Single replacements in a nanobody designed against a Methanomicrobiales glutaredoxin

Target glutaredoxin: MSDSKNIIVYSLEVCPNCEILKSYLQKKEIMYTERSLDDPEALTDLRMNGIFVMEAPVLQIDEEYLTSKEIFAHGEVQNSVEELCKR

Starting nanobody (the binder): QVQLQESGGGLVQAGGSLRLSCAVSGSTSSIKIMDWYRQAPGKQRELVASLTSGGKATYADSVKGRFTITRDNAKNTVYLQMNSLKPEDTAVYYCHALVRNPRAPWSFEEYWGQGTQVTVSS

Structure prediction before any mutation:
Amino acid sequence: MSDSKNIIVYSLEVCPNCEILKSYLQKKEIMYTERSLDDPEALTDLRMNGIFVMEAPVLQIDEEYLTSKEIFAHGEVQNSVEELCKR
Amino acid sequence: QVQLQESGGGLVQAGGSLRLSCAVSGSTSSIKIMDWYRQAPGKQRELVASLTSGGKATYADSVKGRFTITRDNAKNTVYLQMNSLKPEDTAVYYCHALVRNPRAPWSFEEYWGQGTQVTVSS
Repeated sequence: MSDSKNIIVYSLEVCPNCEILKSYLQKKEIMYTERSLDDPEALTDLRMNGIFVMEAPVLQIDEEYLTSKEIFAHGEVQNSVEELCKR
Repeated sequence: QVQLQESGGGLVQAGGSLRLSCAVSGSTSSIKIMDWYRQAPGKQRELVASLTSGGKATYADSVKGRFTITRDNAKNTVYLQMNSLKPEDTAVYYCHALVRNPRAPWSFEEYWGQGTQVTVSS
């Protein structure tokens, strides 16, 4: 409880992988907030942190950012995501 | 679809100024970000300036205070005002747009202009 990280899912409305990621986090009882990549302010924030988004989702864990290729392997959320969120 | 056409490049002495223009046509309402990139010979293409659809501008450190990105909505044109030019600014400058991908709505498409040469002599 006192060690929870600031976790943000950057998503789009029609996005199967976004739904997979959100379901995964919910099943693991990982609290997160959601921001839309349709929002220019969200895109700006990511660019200011060096993240140039080409597809949803992007996962932010405190100061670290994972792109879709870093989140998923073989259509599934990689095991390391839970570790990073709870570390 | 989006089409981008740059103009305004050329030869200028160090310390001089140029204004690049990028005429934008096509489905402009879906554009999320307009950018200027540049590529010098033998170097990677680099982001120079970005302007969001909401009007927020960001700049590479190497050009902050010297370059300004703006948009004229009436003319569907994005500008890069380049002041205090240095020989290191010599590059091909590209206009770039980031647009929602209609065929894969979870992703973005990017569109590029043909580029315009800027040469800064010492």

The site on the target combines a helical stretch, from P40 to M48, with loops around L12 to C15, L37 to D38, and F52 to A56. The binder's CDR1 and CDR2 mainly face the helix, while CDR3 lies along the loops. Residues are numbered sequentially along each chain, not by an antibody scheme. All structures and effects on binding described here are computed, not measured. Each variant makes one replacement in the running best, initially the starting nanobody, and is compared with it.

L98Q replaces a CDR3 leucine that only grazes target R47 and V53. Predicted affinity is essentially unchanged, and the leucine stays. The glutamine hydrogen-bonds to R47 and the V53 backbone, and binder T58 picks up target M48. The new bonds may simply repay the cost of taking an amide out of water.

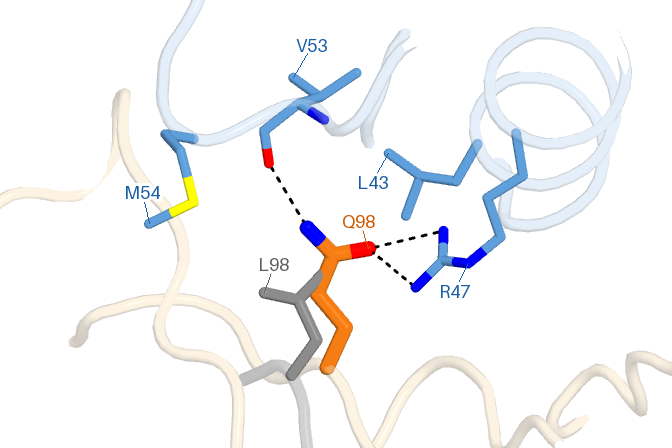
L98Q beside target L43, R47, V53 and M54, with the old side chain gray, the new one orange and target residues blue. Here and below, any dashes link polar atoms that lie close in one sampled model; the discussion ignores those that don't recur across predictions.

I33L alters a CDR1 residue that rests on target L43. The variant ranks about level and is set aside. Leucine reaches target P40 as well as L43, but rearranging an aliphatic side chain of the same size seems to add little.

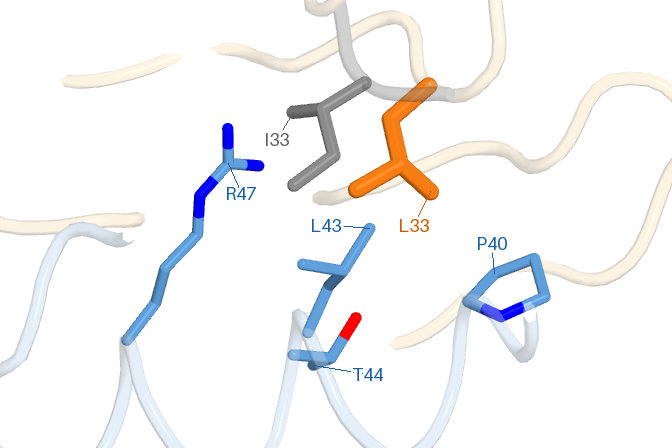
I33L with target P40, L43, T44 and R47.

I33F puts an aromatic ring in place of that isoleucine and its contact with target L43. This variant ranks better and becomes the running best. The phenylalanine lies against target P40, L43 and R47, and binder S50 gains a hydrogen bond to R47. Since leucine also reached P40 without benefit, the likelier explanation is the broader ring extending to R47.

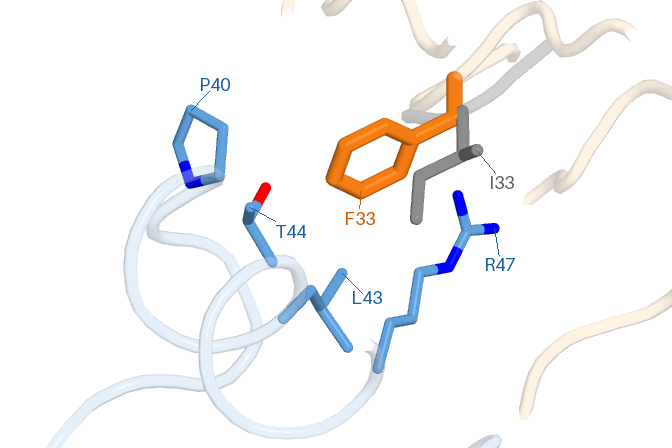
I33F with target P40, L43, T44 and R47.

W106T changes the CDR3 tryptophan that covers target C15 and P16 and makes a backbone hydrogen bond with the backbone of target A56. Predicted affinity falls sharply, so the tryptophan is kept. The variant has no reliably modelled binding mode, leaving no new contacts to examine. A small, branched side chain probably cannot cover the surface that the indole does.

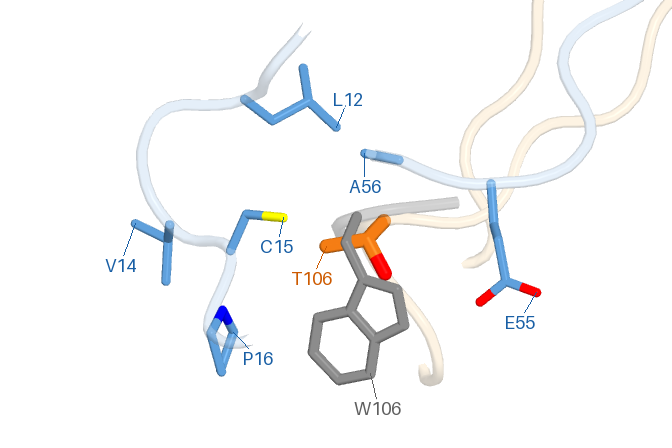
W106T with target L12, V14, C15, P16, E55 and A56.

In H96D, the residue replaced is a CDR3 histidine that just brushes target R47. The result is a large predicted loss, and the variant is dropped. The aspartate does form a salt bridge with R47, and binder K32 gains target L43, but binder F33 loses target P40 and binder S50 loses its bond to R47. Binder D35 already pairs with that arginine, so a second carboxylate may bring more repulsion and burial cost than it repays.

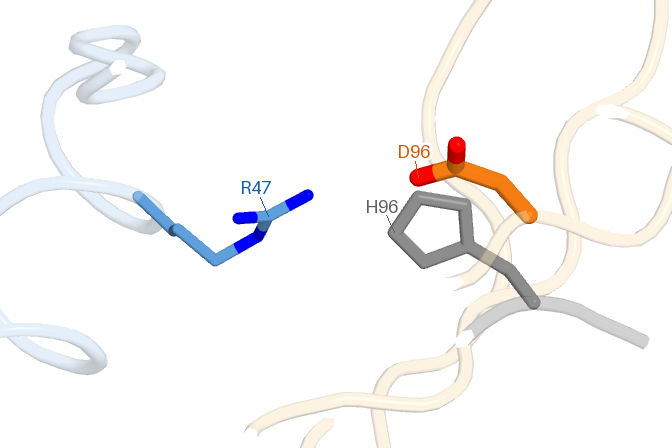
H96D with target R47.

S107K lengthens a CDR3 serine that sits against target E55. The ranking is about the same, and serine remains. The lysine contacts E55, as binder W106 now does too, but forms no salt bridge despite the opposite charges.

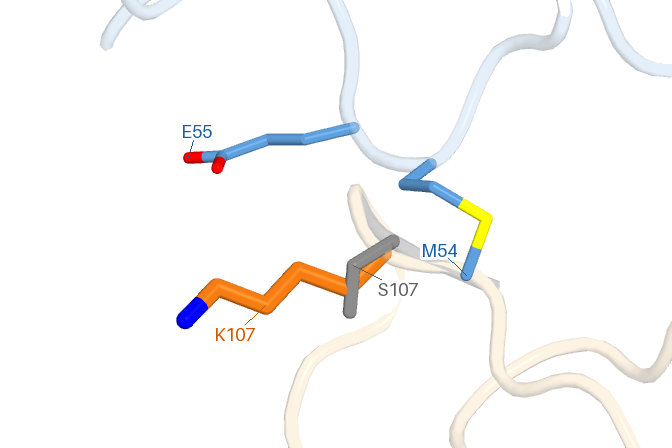
S107K with target M54 and E55.

S107Y exchanges the same serine, next to target E55, for an aromatic residue. It is expected to hurt and is not carried forward. Tyrosine still touches only E55, so the contacts do not explain the loss. A rigid ring may be harder to accommodate than serine or flexible lysine.

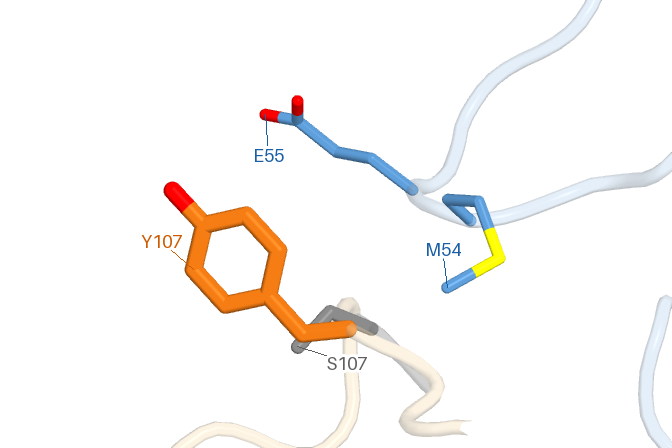
S107Y with target M54 and E55.

K56R acts on a CDR2 lysine that forms a salt bridge with target E41. Predicted affinity rises, and the replacement joins I33F in the running best. Arginine keeps the salt bridge and also packs against E41, while binder K32 gains target L43 and binder F33 loses target P40. The charge is unchanged, so the benefit plausibly comes from the broad guanidinium group meeting the glutamate more fully.

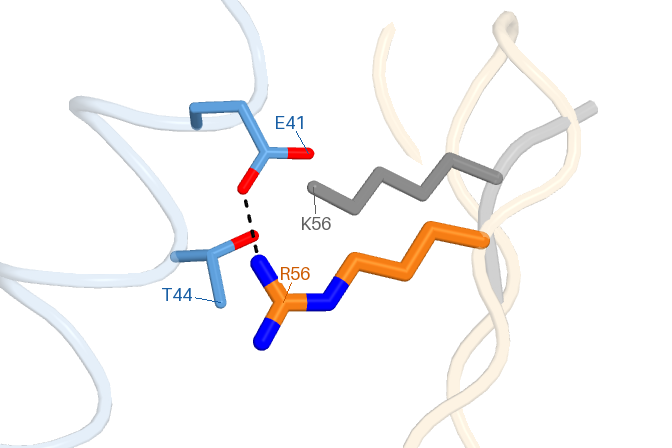
K56R with target E41 and T44.

T52Y enlarges a CDR2 threonine that leans on target P40. The variant ranks far worse and is discarded. Tyrosine still meets P40, and binder T58 gains target T44. However, binder K32 loses both its bond to the target D38 backbone and its contact with L43, and binder R56 no longer packs against target E41. The ring is probably too bulky here and disturbs its neighbors.

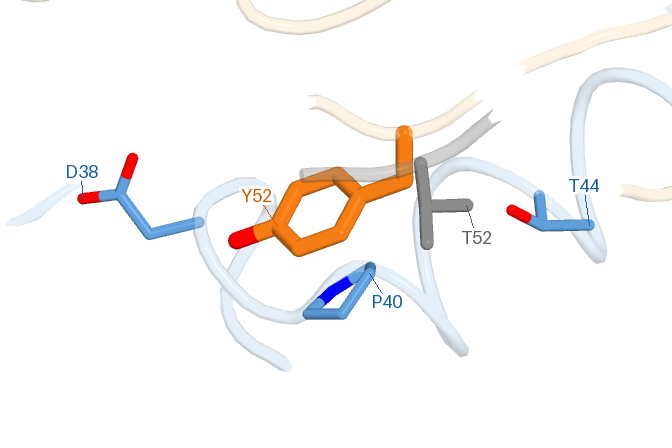
T52Y with target D38, P40 and T44.

W106M substitutes a flexible hydrophobic chain for the tryptophan on target C15 and P16. A large loss is predicted, and tryptophan is retained. Methionine preserves those contacts and the backbone bond to target A56, and even reaches N17, although binder S107 loses target E55. Together with the threonine result, this suggests that the size and flatness of the indole matter more than merely touching the same residues.

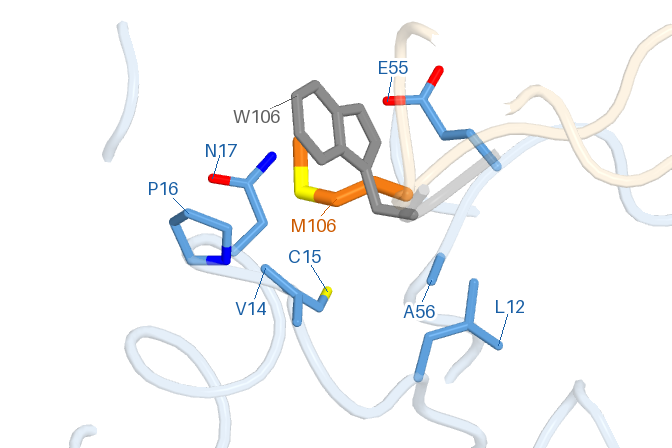
W106M with target L12, V14, C15, P16, N17, E55 and A56.

F108R replaces the CDR3 phenylalanine nestled among target L12, L37, L43, V53 and M54. Predicted affinity falls, leaving the running best unchanged. Arginine keeps the L12 contact and a backbone bond to M54 and forms a salt bridge with target D38, but gives up the other hydrophobic contacts. The binder shifts: its F33 trades target R47 for D38 and P40, its Y37 bonds to target T44, and its K32 loses target L43 and the D38 backbone. An ion pair apparently cannot make up for vacating this nonpolar pocket.

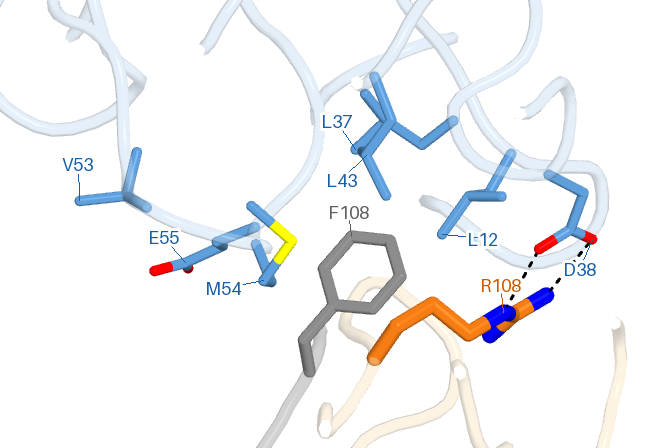
F108R with target L12, L37, D38, L43, V53, M54 and E55.

K32Y removes a CDR1 lysine that forms a salt bridge with target D38, bonds to its backbone, and packs against D38 and L43. This ranks worse, so lysine stays. Tyrosine keeps the packing and hydrogen-bonds to D38, but a neutral hydroxyl is probably a poor substitute for the charge and the backbone bond.

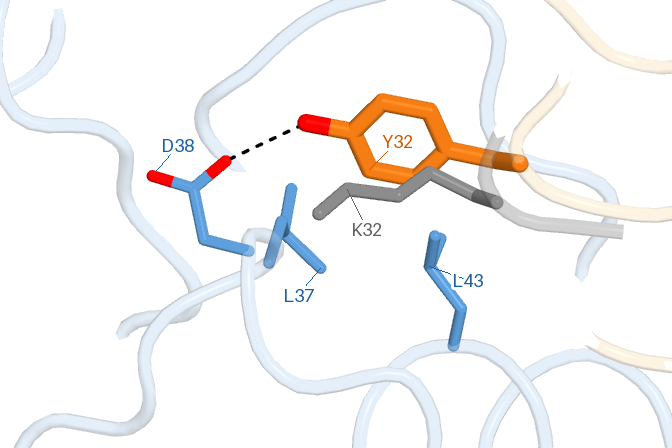
K32Y with target L37, D38 and L43.

K32W places a larger ring at the same lysine, the partner of target D38 and L43. It is expected to hurt considerably and is also dropped. Tryptophan packs against target L37, D38 and L43 without any polar bond to D38, while binder F108 loses target L12, L37 and L43. Besides removing the charge, the indole seems to crowd the phenylalanine out of part of its pocket.

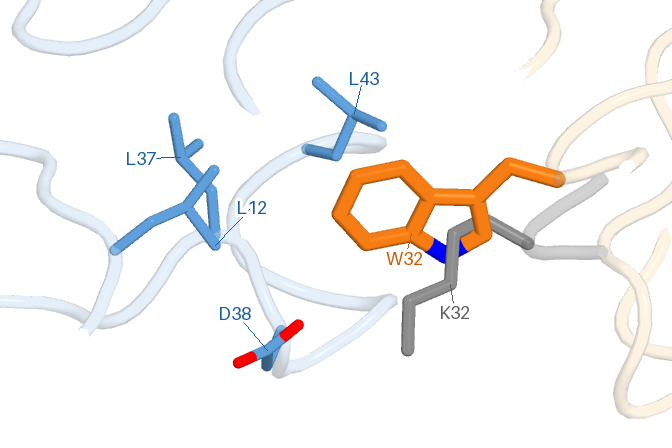
K32W with target L12, L37, D38 and L43.

T52N gives the threonine on target P40 an amide side chain instead. A gain is predicted, and this variant becomes the running best. Asparagine stays against P40 and hydrogen-bonds to its backbone and to target E41 and T44. Binder R56 moves its packing from E41 to T44 and adds a salt bridge with target D45. Binder L98 gains target M54, while binder K32 stops packing against target D38. A compact group that both donates and accepts hydrogen bonds appears to suit the start of this helix, where tyrosine did not fit.

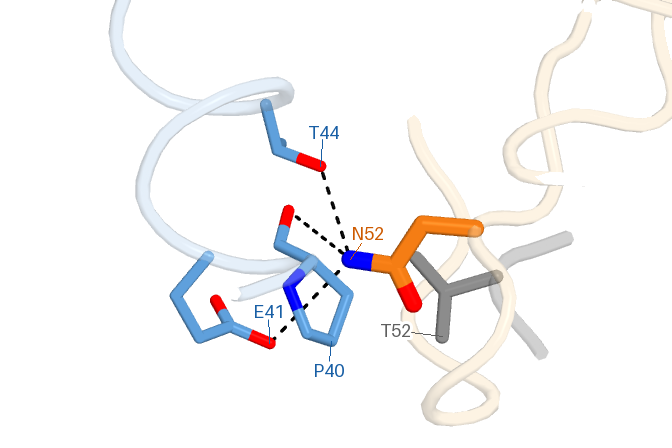
T52N with target P40, E41 and T44.

F33Y adds a hydroxyl to the ring that now lies on target L43, T44 and R47. Predicted affinity holds steady, and phenylalanine is kept. Tyrosine preserves the packing and bonds to T44, but binder F108 loses target L43, which may cancel any benefit.

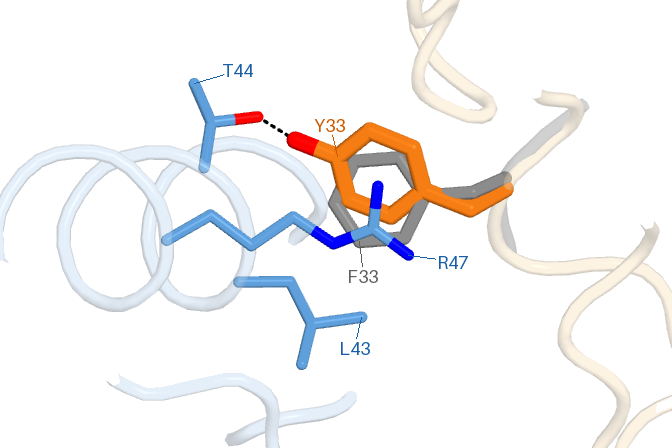
F33Y with target L43, T44 and R47.

S50G removes the CDR2 serine side chain, a hydrogen-bond partner of target R47. The variant ranks about the same and is not adopted. Glycine hardly reaches R47, and binder K32 regains its packing on target D38. The serine's bond therefore seems dispensable, which supports crediting the earlier I33F gain to the ring itself.

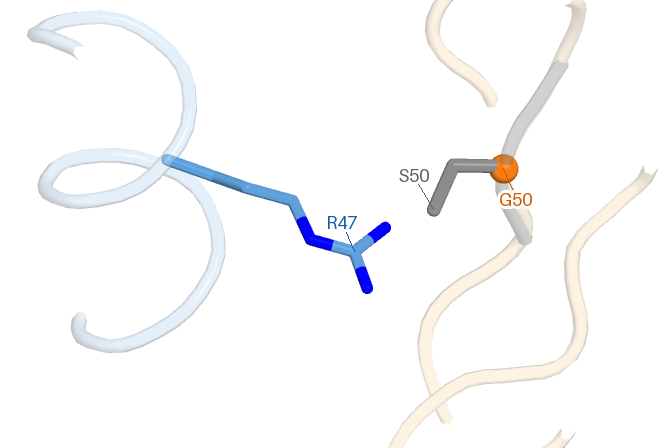
S50G with target R47.

The best design overall carries I33F, K56R and T52N. It ranks far better than the starting nanobody, and its interface is predicted with confidence.

Final nanobody: QVQLQESGGGLVQAGGSLRLSCAVSGSTSSIKFMDWYRQAPGKQRELVASLNSGGRATYADSVKGRFTITRDNAKNTVYLQMNSLKPEDTAVYYCHALVRNPRAPWSFEEYWGQGTQVTVSS

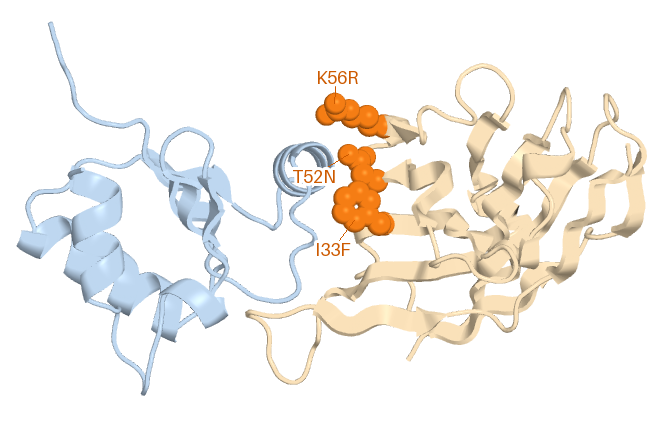
The final complex, with the target pale blue, the binder pale orange and side chains that differ from the start shown as orange spheres.

Against this target, the predictions favor aromatic anchors with well-matched polar groups around them. In CDR3, binder W106 covers target C15 and binder F108 fills the pocket of target L12, L43, V53 and M54, with backbone bonds to target A56 and M54, respectively. Along the helix, the binder does best with phenylalanine or tyrosine at 33 over target L43, T44 and R47, a compact amide at 52 for target P40, E41 and T44, and arginine at 56 for target E41 and D45. Lysine is preferred at binder position 32, facing target D38. Binder R100 also pairs with D38, and binder D35 with target R47, though neither was varied.

The predictions disfavor shrinking binder position 106, charging 108, adding an acid at 96, and placing bulky rings at 32, 52 or 107. Positions 50 and 98 tolerate the replacements tried. An extra hydrogen bond or salt bridge does not by itself raise predicted affinity, especially when existing packing is lost along with it.